# Designing a minibinder for a Leuconostoc PemK/MazF toxin

A phenylalanine on the target's last helix offers its aromatic ring to a binding partner. The target is a type II toxin-antitoxin PemK/MazF family toxin from Leuconostoc, and the binder has 87 residues. All structures here are computer models, and every binding outcome is predicted from them rather than measured.

Target sequence: MRDEQVPEMKIYTVDIPYEDIPGSKYRPALVIGMRNGYINVLKITKEHDEKSKAIQDIYYKIEEWQEAGLKVQSYVDCHRTYNVSQDYILRNQPKGELTSKDKTKLFAFVHKLLKAGKIK

Starting binder: QERRYSFLDALIQFRDDELYDLFTAFLQEFQREVRRRRISRRDRRRFARRFLRRSFRRYRRENGGIPFDEEILQIFIQLMLILIRDQ

The two are predicted to dock like this:
Amino acid sequence: MRDEQVPEMKIYTVDIPYEDIPGSKYRPALVIGMRNGYINVLKITKEHDEKSKAIQDIYYKIEEWQEAGLKVQSYVDCHRTYNVSQDYILRNQPKGELTSKDKTKLFAFVHKLLKAGKIK
Amino acid sequence: QERRYSFLDALIQFRDDELYDLFTAFLQEFQREVRRRRISRRDRRRFARRFLRRSFRRYRRENGGIPFDEEILQIFIQLMLILIRDQ
């Protein structure tokens, strides 16, 4: 995949491993770049209220989720990235893309978390 | 071949508050200039590249040789193009 073809801020349905148990689940994921030949994504989840306060604090609440192609109020889990093959992204269609408003707010949100040492 | 910087790469580099604040100021100025000059959606990507190159040169002149190199400029350009895509 050429660099200009990386579909940053687009949302794909991707198989994401569970953090706590074996297995994986298909869910929305936000493309944020490419490194070492892999597409890097952040997990998107609707499961906000069930999480600890510390976890809730690293979830970005998507404001224009309908315009982004999501079906319900959803959150970007900024805790960690996941790798997806380029081939998978090339063979599939995105379900949507974050609006410019949410892109700008996500950028500021992640910056704040990095400065506070709450991620990476 | 010019290296493409990702959204994540930009965030890591911008842990430096000076770079983050500068980018944010350029983004705000860019948005004001797009409105003032009535830059079409079709032309915004080309205008963003031009705007950032001019703004970067101006900043270096006015700030007494505080060095921002071509790599930092490319990071600013890539991040702005990501943020404004599909506006």

Each mutant is built on and compared with the reference, the best design so far. Changed residues always belong to the binder.

## The ends of the binder

What is the expected outcome of Arg4Val, Tyr5His, Leu8Arg and Ile12Thr? Loop residue Arg4 hydrogen-bonds to target Asp3 and forms a salt bridge with Glu8. Tyr5 and helix 1's Leu8 only graze the target, and Ile12 has no steady partner.

Result: Likely impaired. Arg8 packs against target Ile32 and hydrogen-bonds to the Lys120 backbone, but Val4 loses arginine's polar bonds. No single change can be blamed.

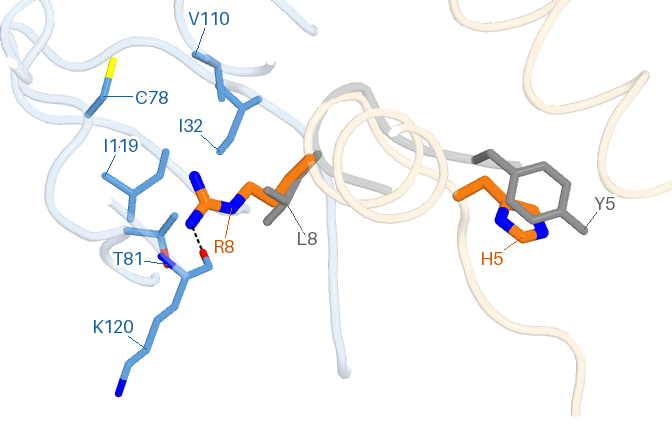
Leu8Arg and Tyr5His with target Ile32 and Lys120, showing old side chains in gray, new ones in orange and target residues in blue. Throughout, dashed lines are the polar contacts of just the one model drawn; the text counts only contacts that most of the models share.

Is binding preserved, improved or reduced by Arg4Gln, Asp9Trp, Arg85Leu and Gln87Met? Asp9 brushes target Arg35. In the binder's tail, Arg85 pairs with target Glu97 but sits near positive Lys103, while Gln87 hydrogen-bonds to Ser100.

Result: Reduced, by prediction. Gln4 hardly reaches the target, Trp9 and Leu85 find no steady partner, and Met87 bonds only through its backbone. Losing polar contacts at both ends probably hurts.

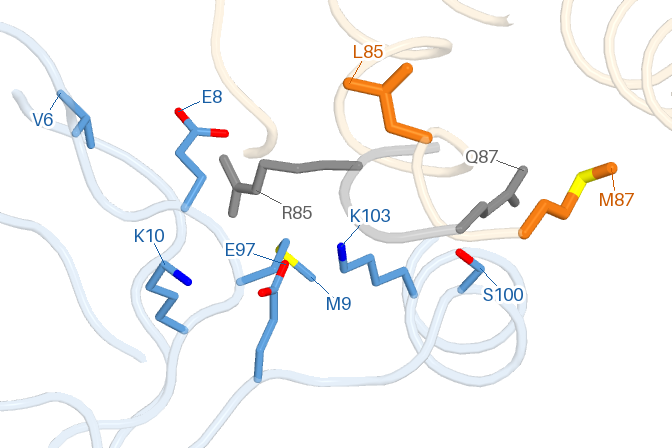
Arg85Leu and Gln87Met with target Glu97, Ser100 and Lys103.

## Along the target's last helix

Is a mutant with Phe14Ile, Asp17Glu, Phe23Met and Arg85Glu predicted to bind more tightly, and so worth synthesizing? Phe14 in helix 1 and Phe23 in helix 2 rest against target Phe107. Asp17 forms a salt bridge with target Lys115, as Arg85 does with Glu97.

Result: No, it is predicted to bind far worse. The model cannot place it reliably. Removing aromatic packing and putting an acid near target Glu97 are plausible but untested causes.

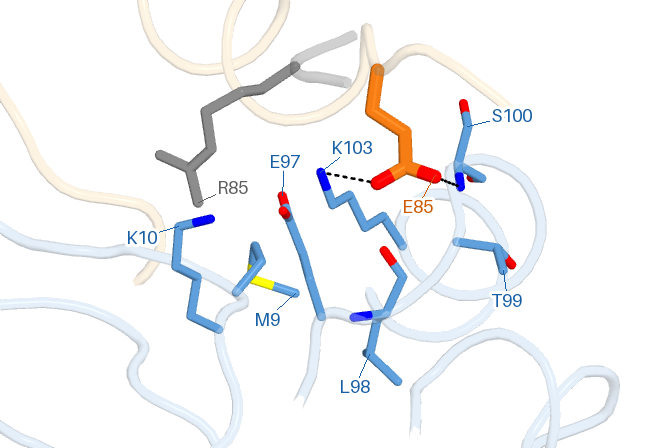
Arg85Glu with target Glu97 and Lys103.

Would Ile82Val and Leu83His, in helix 4, disrupt binding? Ile82 lies against target Glu8 and Leu83 against Lys103, and their backbones hydrogen-bond to Lys103 and Ser100 respectively.

Result: Yes, severe disruption is predicted, with no trustworthy bound structure. Polar histidine may suit the hydrocarbon stem of target Lys103 poorly, though this pair cannot isolate it.

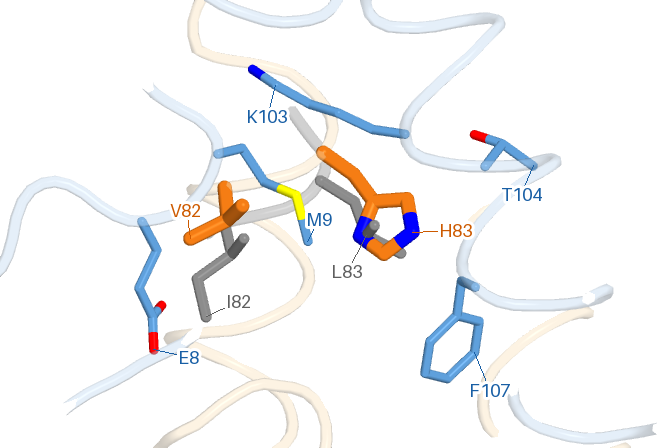
Leu83His and Ile82Val with target Glu8, Lys103 and Phe107.

How should Leu79Met compare with the reference? Leu79, also in helix 4, touches the ring of target Phe107.

Result: Likely comparable, so leucine stays. Met79 keeps the contact, suggesting that either hydrophobic side chain serves here.

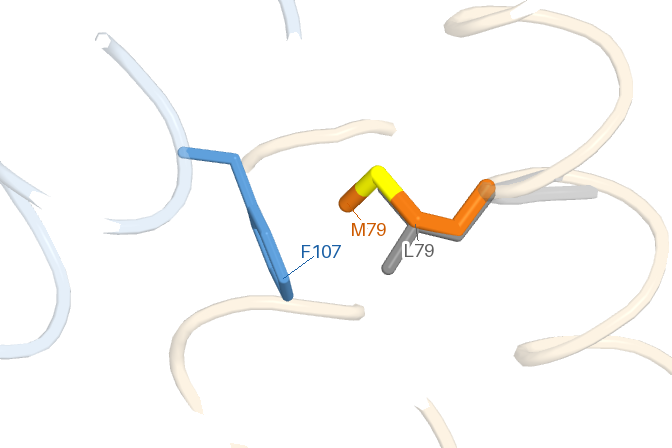
Leu79Met with target Phe107.

Does binding hold, rise or fall with Arg3Glu, Leu11Arg, Phe23Leu and Asp86Glu? Arg3 grazes target Asp3, helix 1's Leu11 packs against Phe107 and Val110, and binder Phe23 also meets Phe107. Asp86 lies near the target's like-charged Glu97.

Result: It is predicted to fall sharply, and no dependable complex emerges. A charge on the hydrophobic patch makes Leu11Arg a natural suspect, although the other changes may contribute.

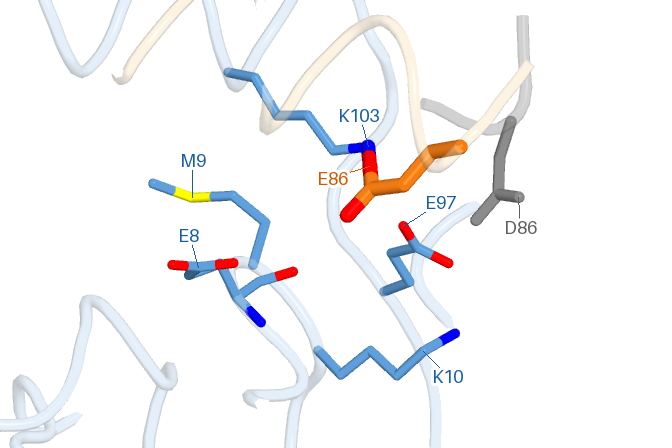
Asp86Glu with target Glu97 and Lys103.

## The terminal loops and helix 2

Would Arg4Tyr with Leu27Tyr be worth making? Arg4 holds target Asp3 and Glu8 through polar bonds, while Leu27 in helix 2 only skims Thr104.

Result: Yes, predicted binding is far better, and both changes enter the reference. Tyr4 packs against target Asp3, Val6 and Glu8 and hydrogen-bonds to Glu8, while Tyr27 settles against Thr104. The rings probably cover more surface, but their shares of the gain are unknown.

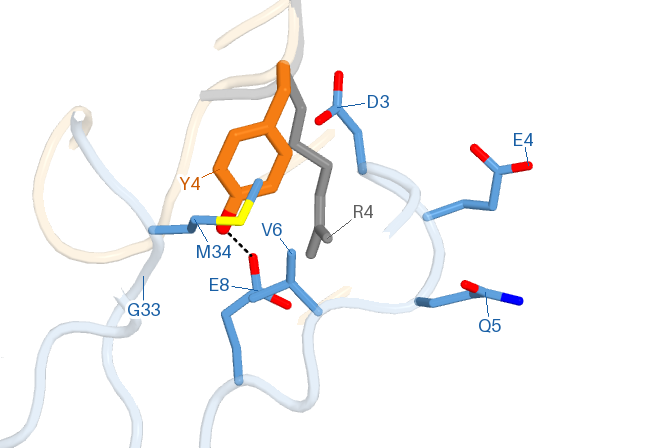
Arg4Tyr with target Asp3, Val6 and Glu8.

Would Arg85Ser disturb binding? Arg85 bonds to target Glu97 and the Glu8 backbone, with its positive charge close to Lys103.

Result: No, it enhances predicted binding and is carried forward. Ser85 hydrogen-bonds to both Glu97 and Lys103 of the target. A small, neutral hydroxyl plausibly suits these opposite charges, relieving repulsion while keeping polar bonds that leucine's side chain could not make.

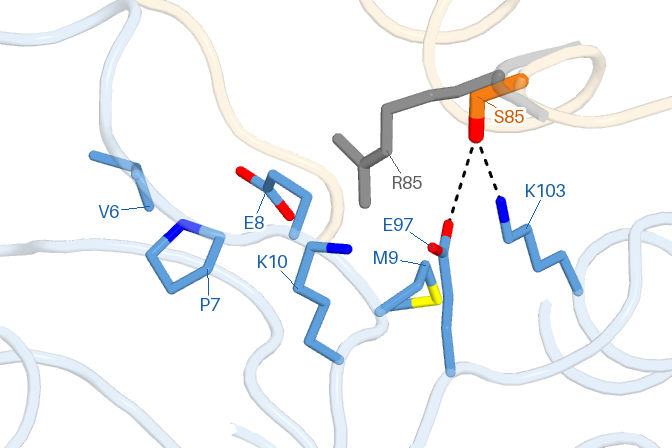
Arg85Ser with target Glu8, Glu97 and Lys103.

What outcome is expected from Tyr20Phe with Ile82Val? Tyr20 in helix 2 packs against target Phe107 and His111, and Ile82 against Glu8.

Result: Likely weaker than the reference. Phe20 adds target Ala108 to its partners and Val82 keeps isoleucine's, so the contacts leave the decline unexplained.

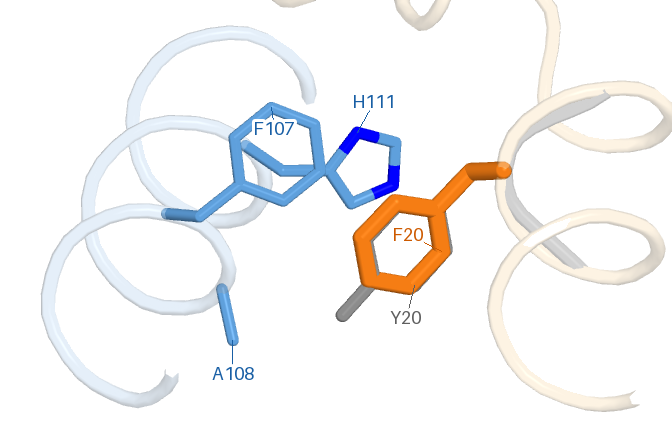
Tyr20Phe with target Phe107, Ala108 and His111.

## The hydrophobic patch and its rim

Is binding preserved, improved or reduced by Phe7Trp? Phe7, in helix 1, nestles among target Met9, Ile32, Leu106 and Phe107.

Result: Greatly reduced in the prediction. Trp7 also reaches target Val110, but binder Leu8 loses its backbone hydrogen bond to Ile32. With its present neighbors, the larger ring may push the backbone out of position.

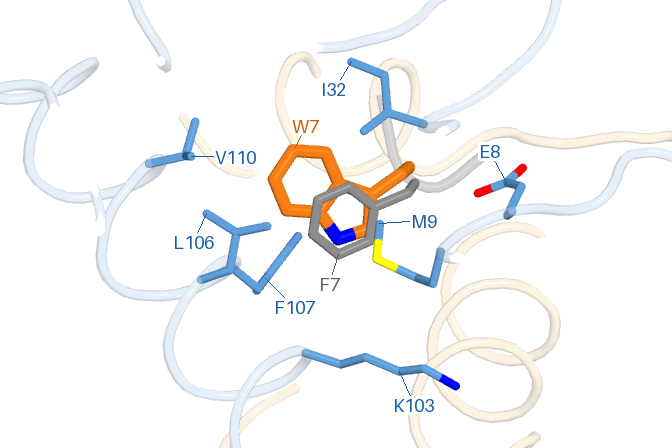
Phe7Trp with target Met9, Ile32, Leu106, Phe107 and Val110.

Does Tyr20Phe alone merit synthesis? It removes the hydroxyl from the ring lying against target Phe107 and His111.

Result: No, it is predicted to bind worse. Phe20 again keeps those partners and adds target Ala108. The hydroxyl seems useful in this reference, though no contact shows why.

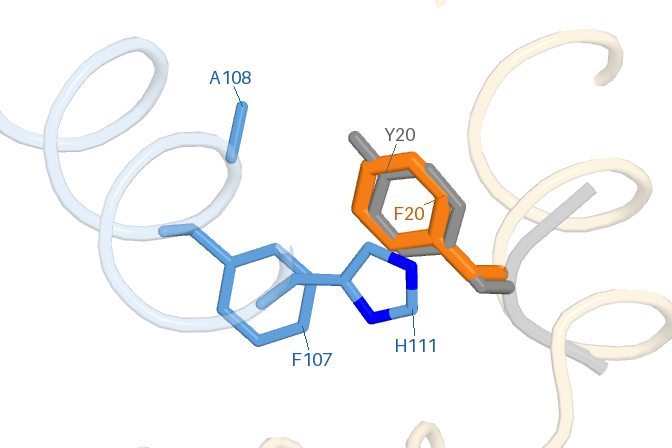
Tyr20Phe with target Phe107, Ala108 and His111.

Would Ile82Arg and Gln87His disrupt binding? Ile82 leans on target Glu8, and Gln87 hydrogen-bonds to Ser100.

Result: Yes, weaker binding is expected. Arg82 gains a salt bridge with target Glu8, but His87 leaves Ser100 for Glu97, and binder Ser85 loses its side-chain hydrogen bonds. The new charge pair apparently cannot repay the disturbed tail.

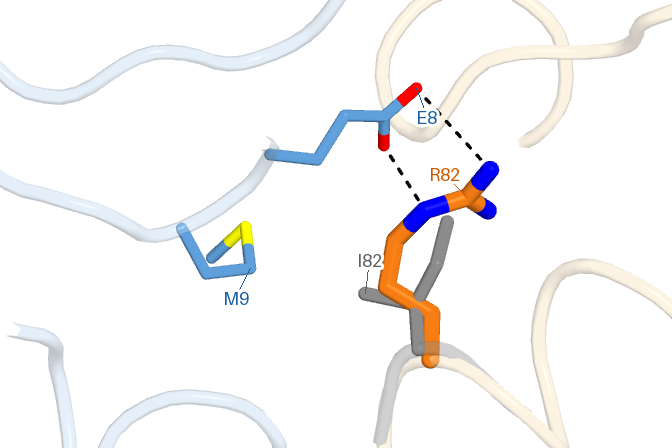
Ile82Arg with target Glu8 and Met9.

How should Phe7Trp with Leu79Met fare? Both original residues press against target Phe107, and Phe7 also contacts Met9, Ile32 and Leu106.

Result: Likely much impaired. Met79 keeps its contact, and binder Asp86 gains a salt bridge with target Lys103. However, Leu8 again loses its backbone bond to target Ile32, suggesting that methionine does not help accommodate tryptophan.

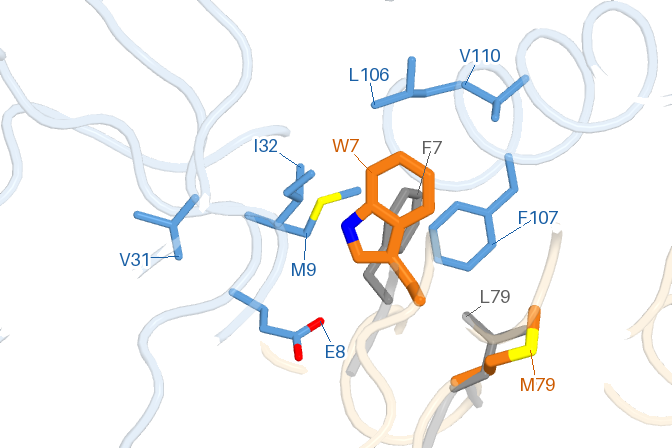
Phe7Trp and Leu79Met with target Ile32, Phe107 and Val110.

Do Phe7Val and Ala10Ile preserve, improve or reduce binding? In the reference, both helix 1 residues touch target Phe107.

Result: A large reduction is predicted. Val7 keeps target Met9 and Ile32 but falls short of Leu106 and Phe107, while Ile10 only brushes Phe107. The patch is probably left underfilled.

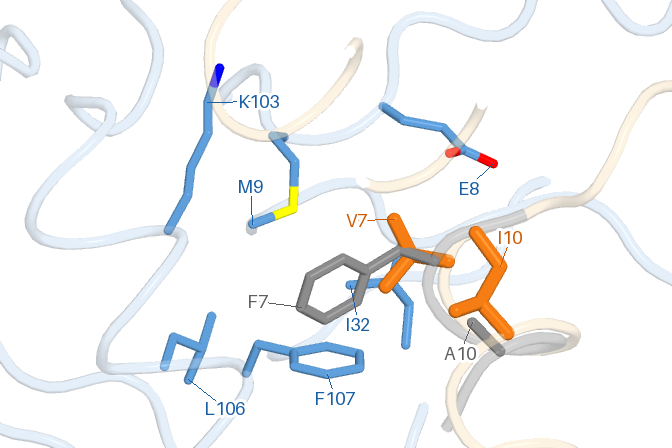
Phe7Val and Ala10Ile with target Met9, Ile32, Leu106 and Phe107.

Is Gln87Ile worth making, judged by its predicted binding? This terminal glutamine both rests against and hydrogen-bonds to target Ser100.

Result: No, predicted binding is far worse. Ile87 cannot make that side-chain bond and scarcely reaches Ser100. Distant contacts also vanish, including binder Tyr27's hydrogen bond to target Thr104, so glutamine may help seat the whole binder.

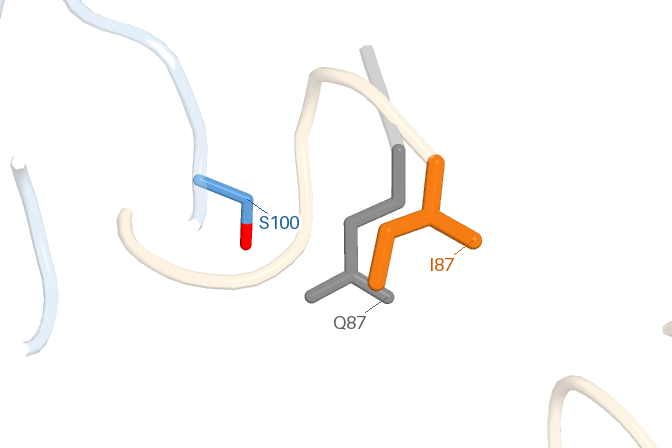
Gln87Ile with target Ser100.

Would Phe7Trp, Phe14Leu, Tyr20Phe and Ile82Val together disrupt binding? Phe7, Phe14 and Tyr20 surround target Phe107, while Ile82 sits against Glu8.

Result: No, they enhance predicted binding and are all kept. The binder shifts, and Trp7 reaches target Val110 while forming its own backbone hydrogen bond to Ile32. Leu14 withdraws from target Phe107, Phe20 adds Ala108, and Val82 gains Met9 and Phe107. Binder Tyr5 now packs against target Met34 and Arg35, as Tyr4 loses its contacts.

Three of these changes have fared poorly in other mutants. Smaller neighbors may make room for tryptophan, but Phe14Leu, the only new change, is never tested alone.

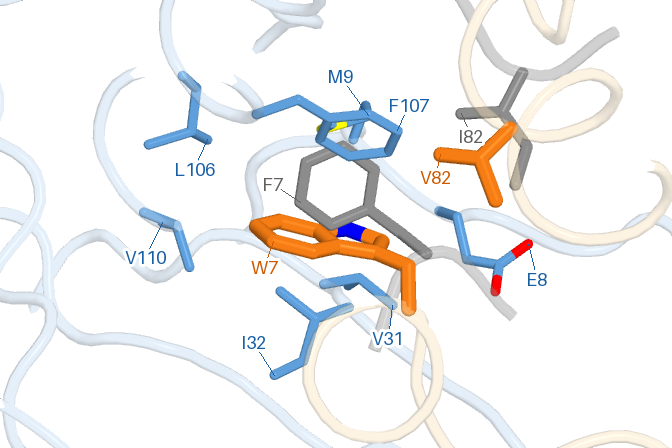
Phe7Trp and Ile82Val with target Met9, Ile32, Phe107 and Val110.

## The whole interface

This last mutant is the best overall, with a confidently modelled interface and far better predicted binding than the start. It carries Arg4Tyr, Phe7Trp, Phe14Leu, Tyr20Phe, Leu27Tyr, Ile82Val and Arg85Ser.

Final binder: QERYYSWLDALIQLRDDELFDLFTAFYQEFQREVRRRRISRRDRRRFARRFLRRSFRRYRRENGGIPFDEEILQIFIQLMLVLISDQ

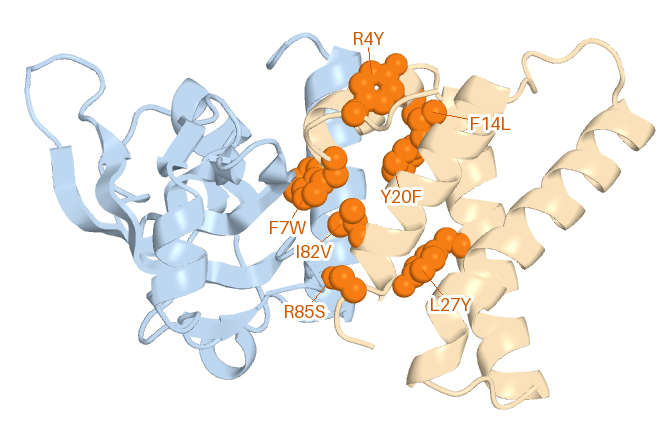
The final complex, with the target pale blue, the binder pale orange and side chains that differ from the start as orange spheres.

The predictions favor hydrophobic cover around target Phe107, supplied by binder positions 7, 11, 20, 79, 82 and 83. Position 7 needs an aromatic ring spanning target Ile32 to Phe107, with a backbone bond to Ile32 at or beside it. Tryptophan there and phenylalanine at 20 are favored only together with Leu14 and Val82. Position 79 accepts leucine or methionine.

At the rim, the predictions favor a small hydroxyl at binder position 85 and glutamine at 87, although Gln87's contact with target Ser100 is absent from the final model. Binder Asp17 keeps its salt bridge with target Lys115. Tyrosines at 4 and 27 help as a pair, though neither is a main contact after the shift.

Avoid a small side chain at 7, an isolated enlargement there, or a hydrophobic residue at 87. Charged or polar replacements at 11 and 83 also look risky, on evidence from combined changes only. Added contacts alone do not ensure better predicted binding, so judge each side chain together with its neighbors.